# A nanobody against a Regulator of ribonuclease activity B domain-containing protein

The target was a Regulator of ribonuclease activity B domain-containing protein from Paracoccaceae.

Target sequence: MDLKQQKAETEQVFREIQSMESLPEKACINFQFVTDEPKADWDGFTEAAEAAGYTVEWYEADDEDDEDCLEITTGPVVLTFENLWAEEEKLTLMAAIYGFIADGWGFFEEE

Starting nanobody, numbered sequentially along the chain: EVKLVESGGGLVQPGGSLRLSCAASGFLAFIFQRAWYRQTPGKQRDLVADIDIFGRTNYGDSVKGRFTISRDNTKNTVYLQMNSLKPEDTAVYYCTANNFYHRSGPDRGPSWGQGTQVTVSS

Computed backbone of the complex, before any changes:
């Protein structure tokens, strides 16, 4: 999926959520990245994301149909489509350098 | 933490109906997908139905046409309407909530309820 299509998909989902619920003003955003490449550079992606100020967690699959993934979390941001996409685009491009593909995103309020 | 509480299980005769409910509380994370799974002793959990934020649904082959998943976002509740029940539907039913919007690939680590027993017997 190219970046134009990815952006359009993210916008569609975000606008639908806005229409259905009152969203918090600020949230932390989590992104999941997956790979099917044996040579993907897990350490390299982790270092790059941490250097950019993100929190990184590695998740190993514990179910037969699940995948290993990297979860990358922002600090609190004003929750707008523009800010969500800015983070997603940055991390999607970074991930590609290390052999990873953007899979999903979510958000949560700090408490 | 999302907390999930199932209700509506019980004993029913073949051909009968039940409606399961699953309320979610704990709103730190946004919930993108809800699902129902079932498990019989000694077997793996099977997907019964799922529903996303757009209302798009999927069903396991054995329940298509008999079961209907729905959600009520104002109550943070997902439902499973179970019609034309058969003895083979006897299982513990679990609801789930997934905090991620996924493009592709399998769901990662959803929250699970405690389960509610459904027994279909004469």
């Amino acid at each position: 999926m190219d970046l134009k299509q990815q952006k359009a998909e993210t916008e569609q989902v975000f606008r639908e959520i806005q229409s259905m619920e009152s969203l918090p003003e600020k949230a932390c955003i989590n992104f999941q990245f997956v790979t099917d490449e044996p040579k993907a550079d897990w350490d390299g992606f982790t270092e790059a994301a941490e250097a950019a100020g993100y929190t990184v967690e590695w998740y190993e699959a514990d179910d037969e149909d699940d995948e290993d993934c990297l979860e990358i979390t922002t600090g609190p941001v004003v929750l707008t489509f523009e800010n969500l996409w800015a983070e997603e685009e940055k991390l999607t491009l970074m991930a590609a350098i290390y052999g990873f593909i953007a899979d999903g995103w979510g958000f949560f309020e700090e408490e | 933490e999302v907390k999930l509480v199932e209700s509506g299980g019980g004993l029913v005769q073949p051909g009968g109906s039940l409606r399961l409910s699953c309320a979610a509380s704990g709103f730190l994370a946004f919930i993108f997908q809800r699902a129902w799974y079932r498990q019989t002793p000694g077997k793996q959990r099977d997907l019964v139905a799922d529903i996303d934020i757009f209302g798009r649904t999927n069903y396991g082959d054995s329940v298509k046409g008999r079961f209907t998943i729905s959600r009520d976002n104002t109550k943070n509740t997902v439902y499973l309407q179970m019609n034309s029940l058969k003895p083979e539907d006897t299982a513990v039913y679990y609801c789930t909530a997934n905090n991620f919007y996924h493009r592709s690939g399998p769901d990662r680590g959803p929250s699970w309820g405690q389960g509610t027993q459904v027994t279909v017997s004469s």

All structures and binding effects described here were predicted by computation, and none is an experimental finding.

## CDR3 and the target's acidic loop

Round 1 swapped P to Y at position 106, and the complex was predicted to be weaker. The binder's proline had rested against the target's acidic loop at D65, D66 and E67. Tyrosine hydrogen-bonded to E67 but left D66, and a distant backbone hydrogen bond between binder F30 and target F107 disappeared. Accommodating the large ring may have shifted the binder. The starting sequence remained the working design.

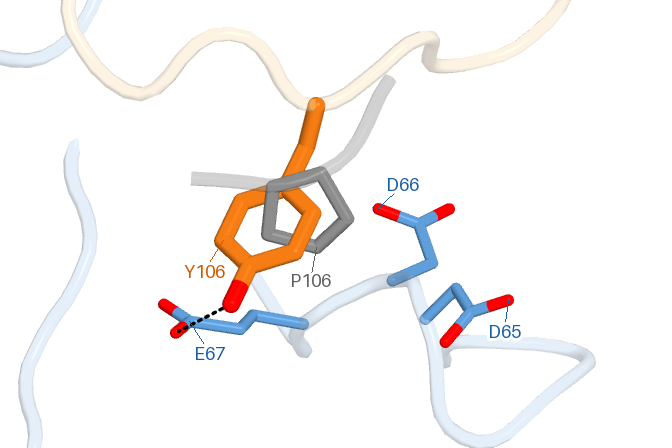
P to Y at position 106, with the old side chain in gray, the new one in orange, and target D65, D66 and E67 in blue. Here and below, any dashes link polar atoms that lie close in one sampled model; the text goes by what most predictions agree on, which may be fewer bonds.

After round 2 swapped F to L at position 54 and H to R at position 102, the binder showed a predicted loss in affinity. Binder H102 had hydrogen-bonded to target Q32 and D103, whereas arginine formed salt bridges with D66 and D103. In CDR2, leucine kept the contacts with target V13 and E16 and added Q12, but the F30 backbone bond was again lost. Complementary charges were not enough to carry the pair, which was dropped.

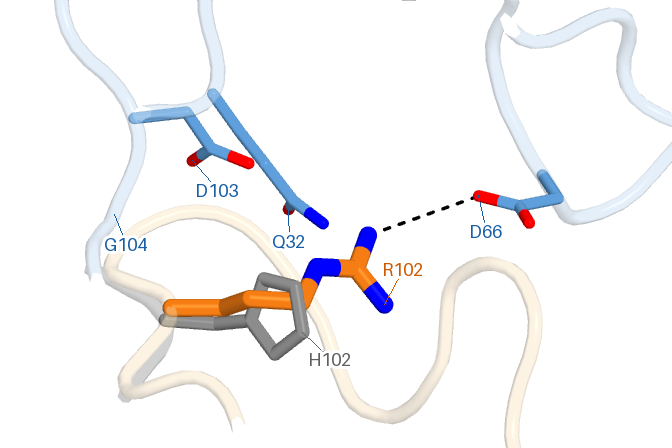
H to R at position 102, with target Q32, D66, D103 and G104.

## CDR2 and the target's helix

Round 3 combined F to L at position 54 with P to G at position 106, and underperformed the working design in predicted binding. Leucine touched Q12 and V13 on the target's helix but gave up E16. Glycine, having no side chain, kept none of proline's contacts with the acidic loop, and binder F30 came away from target F107. Either swap could have contributed.

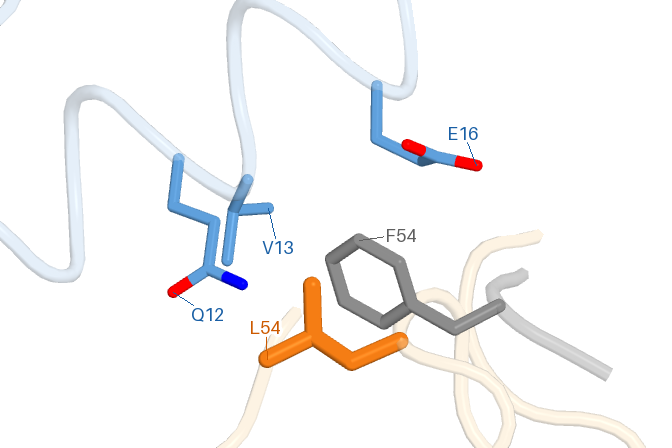
F to L at position 54, with target Q12, V13 and E16.

When round 4 introduced F to H at position 54 and S to G at position 104, the modelled complex was weaker. Binder F54 had lain against target V13 and E16, while S104 only grazed target D103. The variant could not be placed reliably, so its contacts were unknown. A smaller, more polar ring plausibly made a poorer partner for the valine.

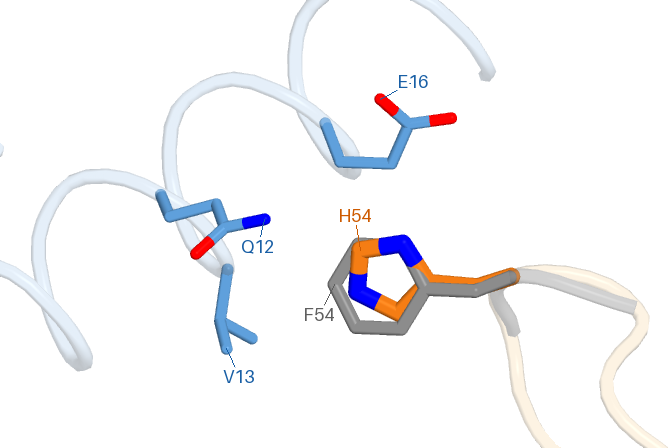
F to H at position 54, laid onto the earlier design's pose, with target Q12, V13 and E16.

After the single swap of round 5, I to F at position 53, the binder was expected to suffer a large loss in affinity. Isoleucine had leaned on target I17, and no trustworthy arrangement emerged for phenylalanine. Since both side chains are hydrophobic, the likely difficulty was size or shape.

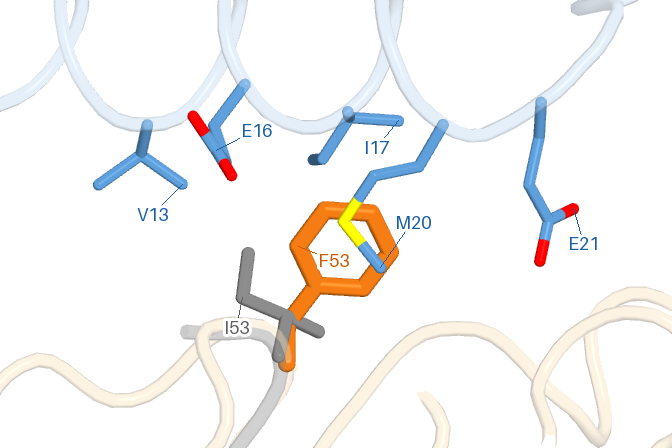
I to F at position 53, laid onto the earlier design's pose, with target V13, E16, I17, M20 and E21.

## CDR1 and CDR3 along the target's strands

Round 6 paired A to S at position 29 with H to Y at position 102, and was predicted to outperform the working design. Serine, like alanine, only brushed target F107 and F108. Tyrosine gave up histidine's hydrogen bond to target D103, but kept the one to Q32 and also settled against that residue. This broader contact suggested an explanation, although neither swap was tested alone. Both entered the working design.

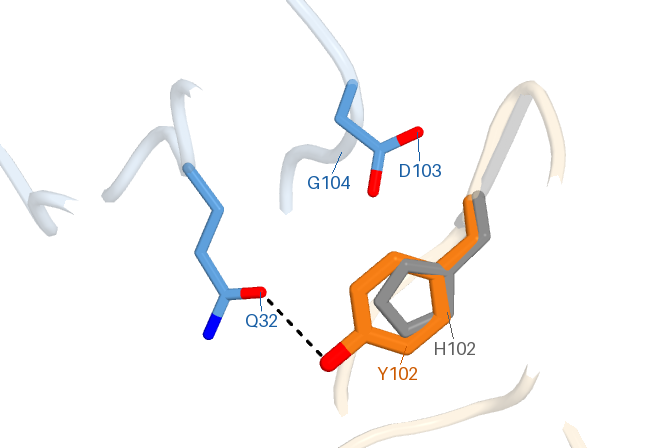
H to Y at position 102, with target Q32, D103 and G104.

When round 7 brought in F to L at position 100 and S to T at position 104, the complex was computed to be about as tight as before. Binder F100 had covered target N30, Q32, E71 and W105, whereas leucine merely skimmed G104. The hydrogen bond from position 104 moved from target D103 to N30. Because the whole binder sat differently, the tie did not show that leucine could do the ring's job. Neither swap was kept.

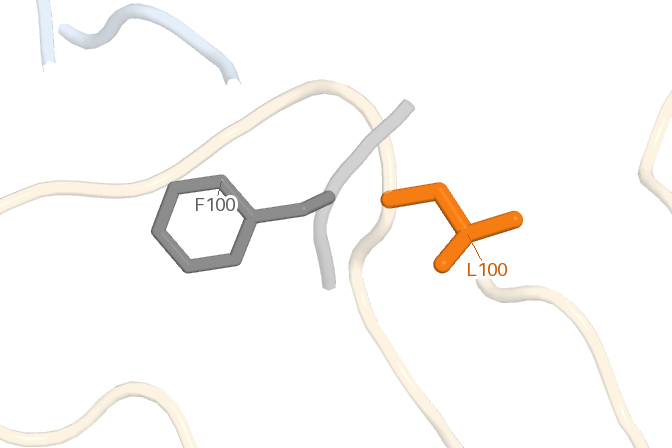
F to L at position 100, with the old binder laid onto the new pose and no target residue near enough to draw.

After round 8 swapped F to R at position 32 and F to H at position 100, predicted affinity fell steeply. Binder F32 had rested on a largely nonpolar patch formed by target I17, W105, G106 and F107, and F100 had also reached W105. No dependable model of the new complex was obtained. Putting charged or polar groups in place of both rings probably disrupted the hydrophobic contact around that tryptophan.

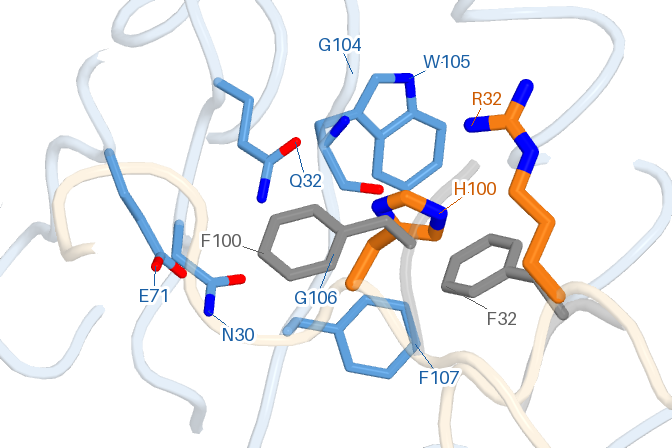
F to H at position 100 and F to R at position 32, laid onto the earlier design's pose, with target N30, Q32, E71 and G104 through F107.

## CDR2 beside target V13

Round 9, with D to N at position 52 and F to L at position 54, fell short of the working design in predicted binding. Neither residue at position 52 held a lasting contact with the target. Leucine traded target E16 for Q12 while staying on V13. Over in CDR1, binder L28 lost target E109 and E111, and F30 lost its backbone bond to target F107.

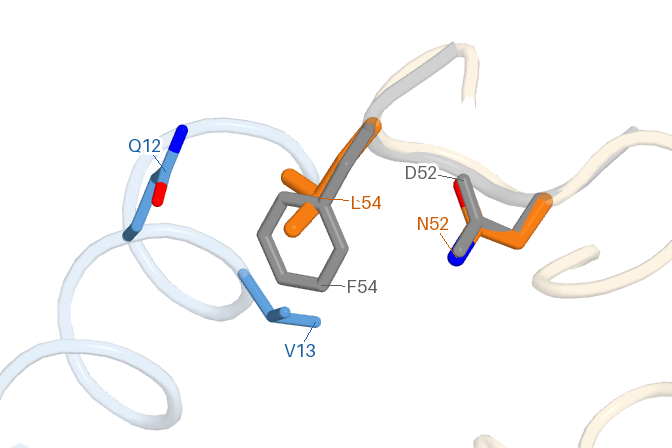
F to L at position 54 and D to N at position 52, with the old binder laid onto the new pose beside target Q12 and V13.

When round 10 introduced F to L at position 54 by itself, the modelled complex was far weaker. Leucine again touched target Q12 and V13 without E16, and the same CDR1 contacts vanished. This round isolated the swap, suggesting that the broad aromatic ring seated the binder on the helix in a way leucine could not. The contacts did not clearly explain why the loss had been milder in round 9.

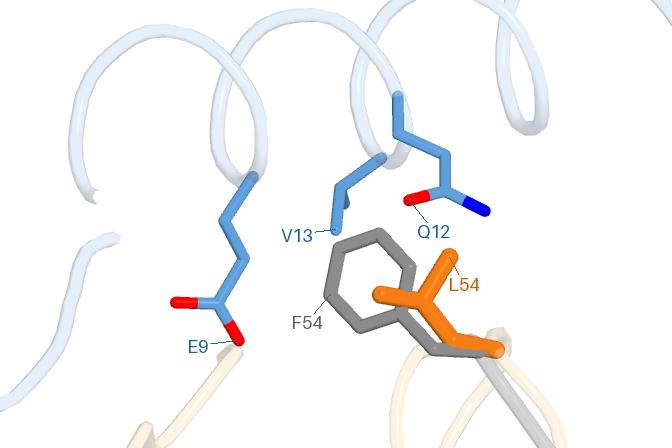
F to L at position 54, with the old binder laid onto the new pose beside target E9, Q12 and V13.

## Around target W105 and the C-terminal tail

After round 11 swapped L to F at position 28 and Y to I at position 101, the binder was expected to lose much of its affinity. Binder L28 had made a backbone bond to target E109 and touched E111. Binder Y101 had paired its backbone with target W105, hydrogen-bonded to E9, and nestled among E9, V13 and W105. The variant's placement was uncertain. Losing tyrosine's ring and hydroxyl was a plausible cause, though the swap at 28 could not be excluded.

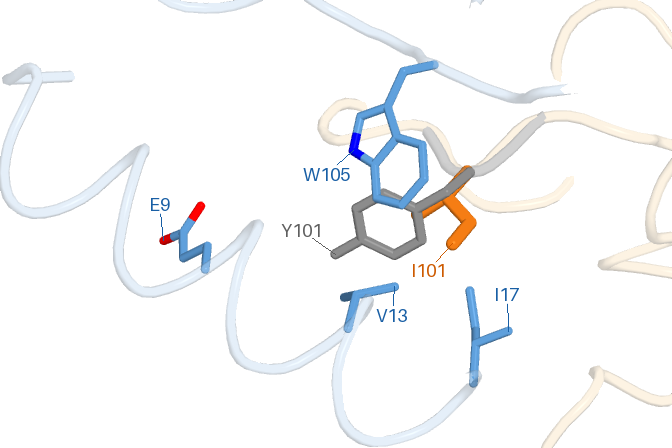
Y to I at position 101, with target E9, V13, I17 and W105.

Round 12 joined F to L at position 54 with F to P at position 100, and trailed far behind the working design in predicted binding. It removed one ring from the target's helix and another from target N30, Q32, E71 and W105, leaving no reliable structure. Leucine was already costly alone, and proline may also have distorted the CDR3 backbone.

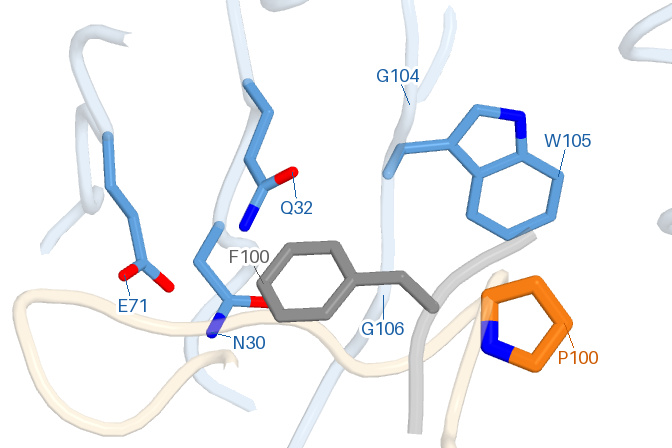
F to P at position 100, laid onto the earlier design's pose, with target N30, Q32, E71 and G104 through G106.

When round 13 introduced L to K at position 28, predicted binding was essentially no different. Lysine preserved both the backbone bond to target E109 and the contact with E111. A backbone bond depends little on the side chain, which may explain the tolerance, and the positive charge formed no salt bridge with the acidic tail. The working design kept leucine.

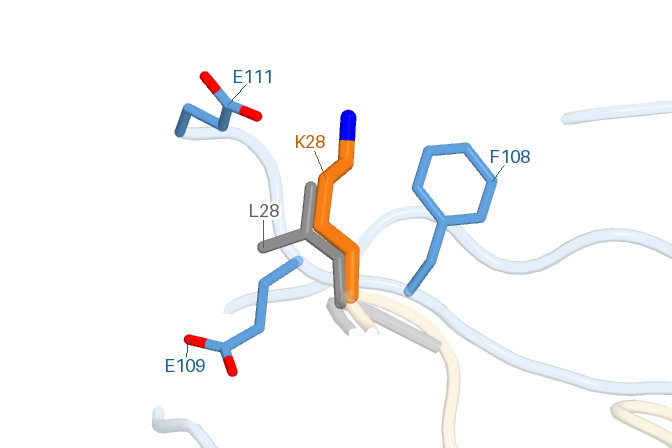
L to K at position 28, with target F108, E109 and E111.

After round 14 swapped F to R at position 32 and S to T at position 104, computed affinity dropped sharply. Binder F32 had covered the patch around target I17 and W105, and S104 had hydrogen-bonded to target D103. The new contacts could not be established. Threonine had been tolerated in round 7, whereas both variants carrying R32 fared very poorly, so a charge on that nonpolar patch was the likelier cause.

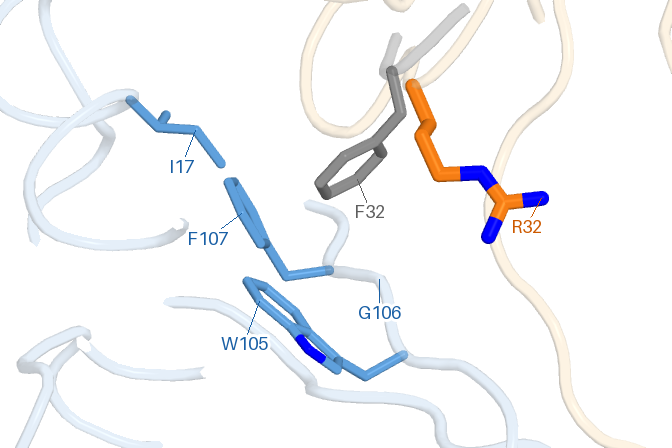
F to R at position 32, laid onto the earlier design's pose, with target I17, W105, G106 and F107.

## The rim of the interface near target D103

Round 15 combined P to N at position 106 with R to W at position 108, and was predicted to underperform the working design. In that design, P106 no longer held a steady contact, while R108 hydrogen-bonded to target Q32 and formed a salt bridge with D103. Asparagine added a hydrogen bond to target D103, and tryptophan lay against target Q32, Y59 and C69. These gains apparently did not repay the loss of arginine's polar interactions.

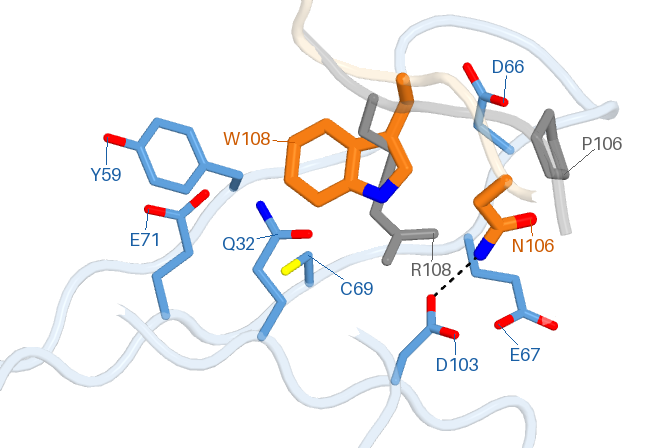
R to W at position 108 and P to N at position 106, with target residues including Q32, Y59, C69 and D103.

When round 16 introduced P to S at position 106, the modelled complex was tighter. Serine itself made only glancing contact with target E67 and D103. However, binder Y102 now reached target G104, and binder S104 gained a backbone hydrogen bond to target D103. A small, flexible residue may have let the loop settle where bulky tyrosine had not. Glycine and asparagine had come with other swaps that could have hidden a similar benefit. Serine was carried forward.

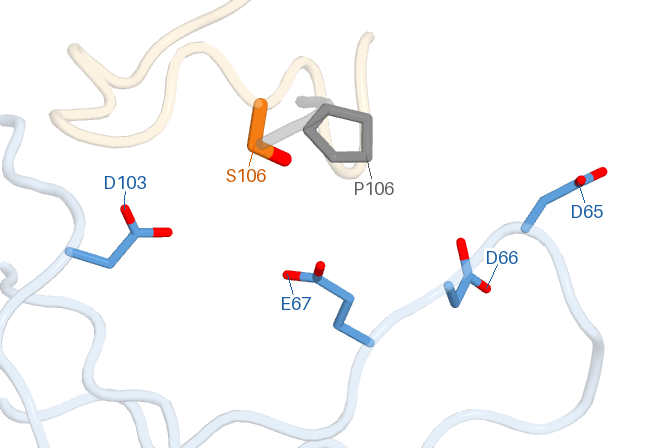
P to S at position 106, with target D65, D66, E67 and D103.

After round 17 swapped Q to R at position 33 and D to N at position 107, the binder showed a predicted gain in affinity. Neither position touched the target steadily, before or after. Elsewhere, binder S29, F30 and I53 gained contacts with target F108, M20 and V13, respectively. Binder F30 lost target L23 and its backbone bond to F107, and binder F32 lost target G106. These mixed changes did not explain the gain, though a more positive binder may have suited this acidic target. Both swaps were kept.

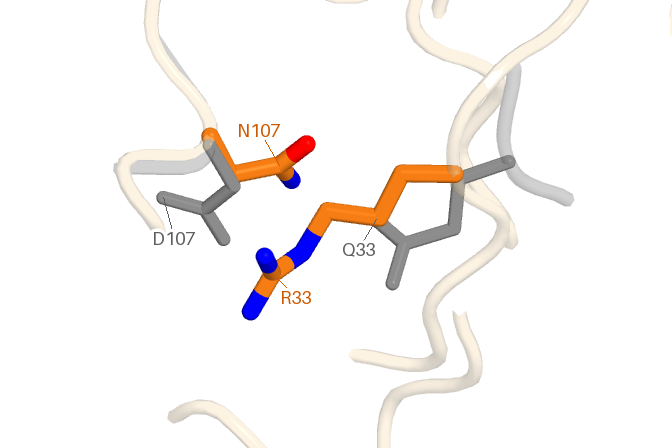
D to N at position 107 and Q to R at position 33, with no target residue near enough to draw.

## The whole interface

The best design came from round 17 and was predicted to bind far better than the start. It carried A to S at position 29, Q to R at position 33, H to Y at position 102, P to S at position 106 and D to N at position 107.

Final sequence: EVKLVESGGGLVQPGGSLRLSCAASGFLSFIFRRAWYRQTPGKQRDLVADIDIFGRTNYGDSVKGRFTISRDNTKNTVYLQMNSLKPEDTAVYYCTANNFYYRSGSNRGPSWGQGTQVTVSS

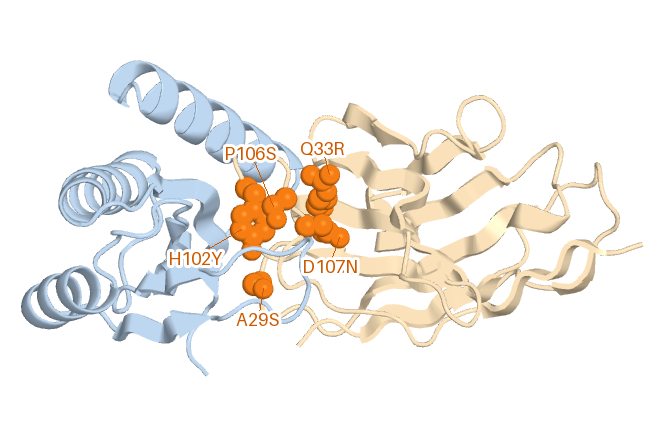
The whole final complex, with the target in pale blue, the binder in pale orange, and side chains that differ from the start as orange spheres.

The predictions favored keeping a hydrophobic, mostly aromatic binding surface. Binder F30, F32, I53 and F54 covered the target's helix, while F32, F100 and Y101 gathered around target W105. Single swaps supported isoleucine at 53 and phenylalanine at 54 most directly. The case for the other rings rested on contacts or paired swaps.

Beside that surface, the predictions favored polar and positive partners for the target's acidic residues and Q32. Binder R103 and R108 formed salt bridges with target E9 and D103, respectively, Y102 engaged target Q32, and S104 hydrogen-bonded to target D103. A small serine was preferred at 106, and the more positive pairing of R33 and N107 helped without direct contact. Position 28 accepted either leucine or lysine.

The predictions argued against a bulky ring at 53 or 106, a smaller residue at 54, and combinations that put arginine at 32 or replaced Y101 or R108. No single contact was a safe guide: new salt bridges appeared in a losing design, and the F30 backbone bond that several losers lacked was also absent from the best one. Overall, the models favored leaving the hydrophobic core intact and adjusting shape and charge around it.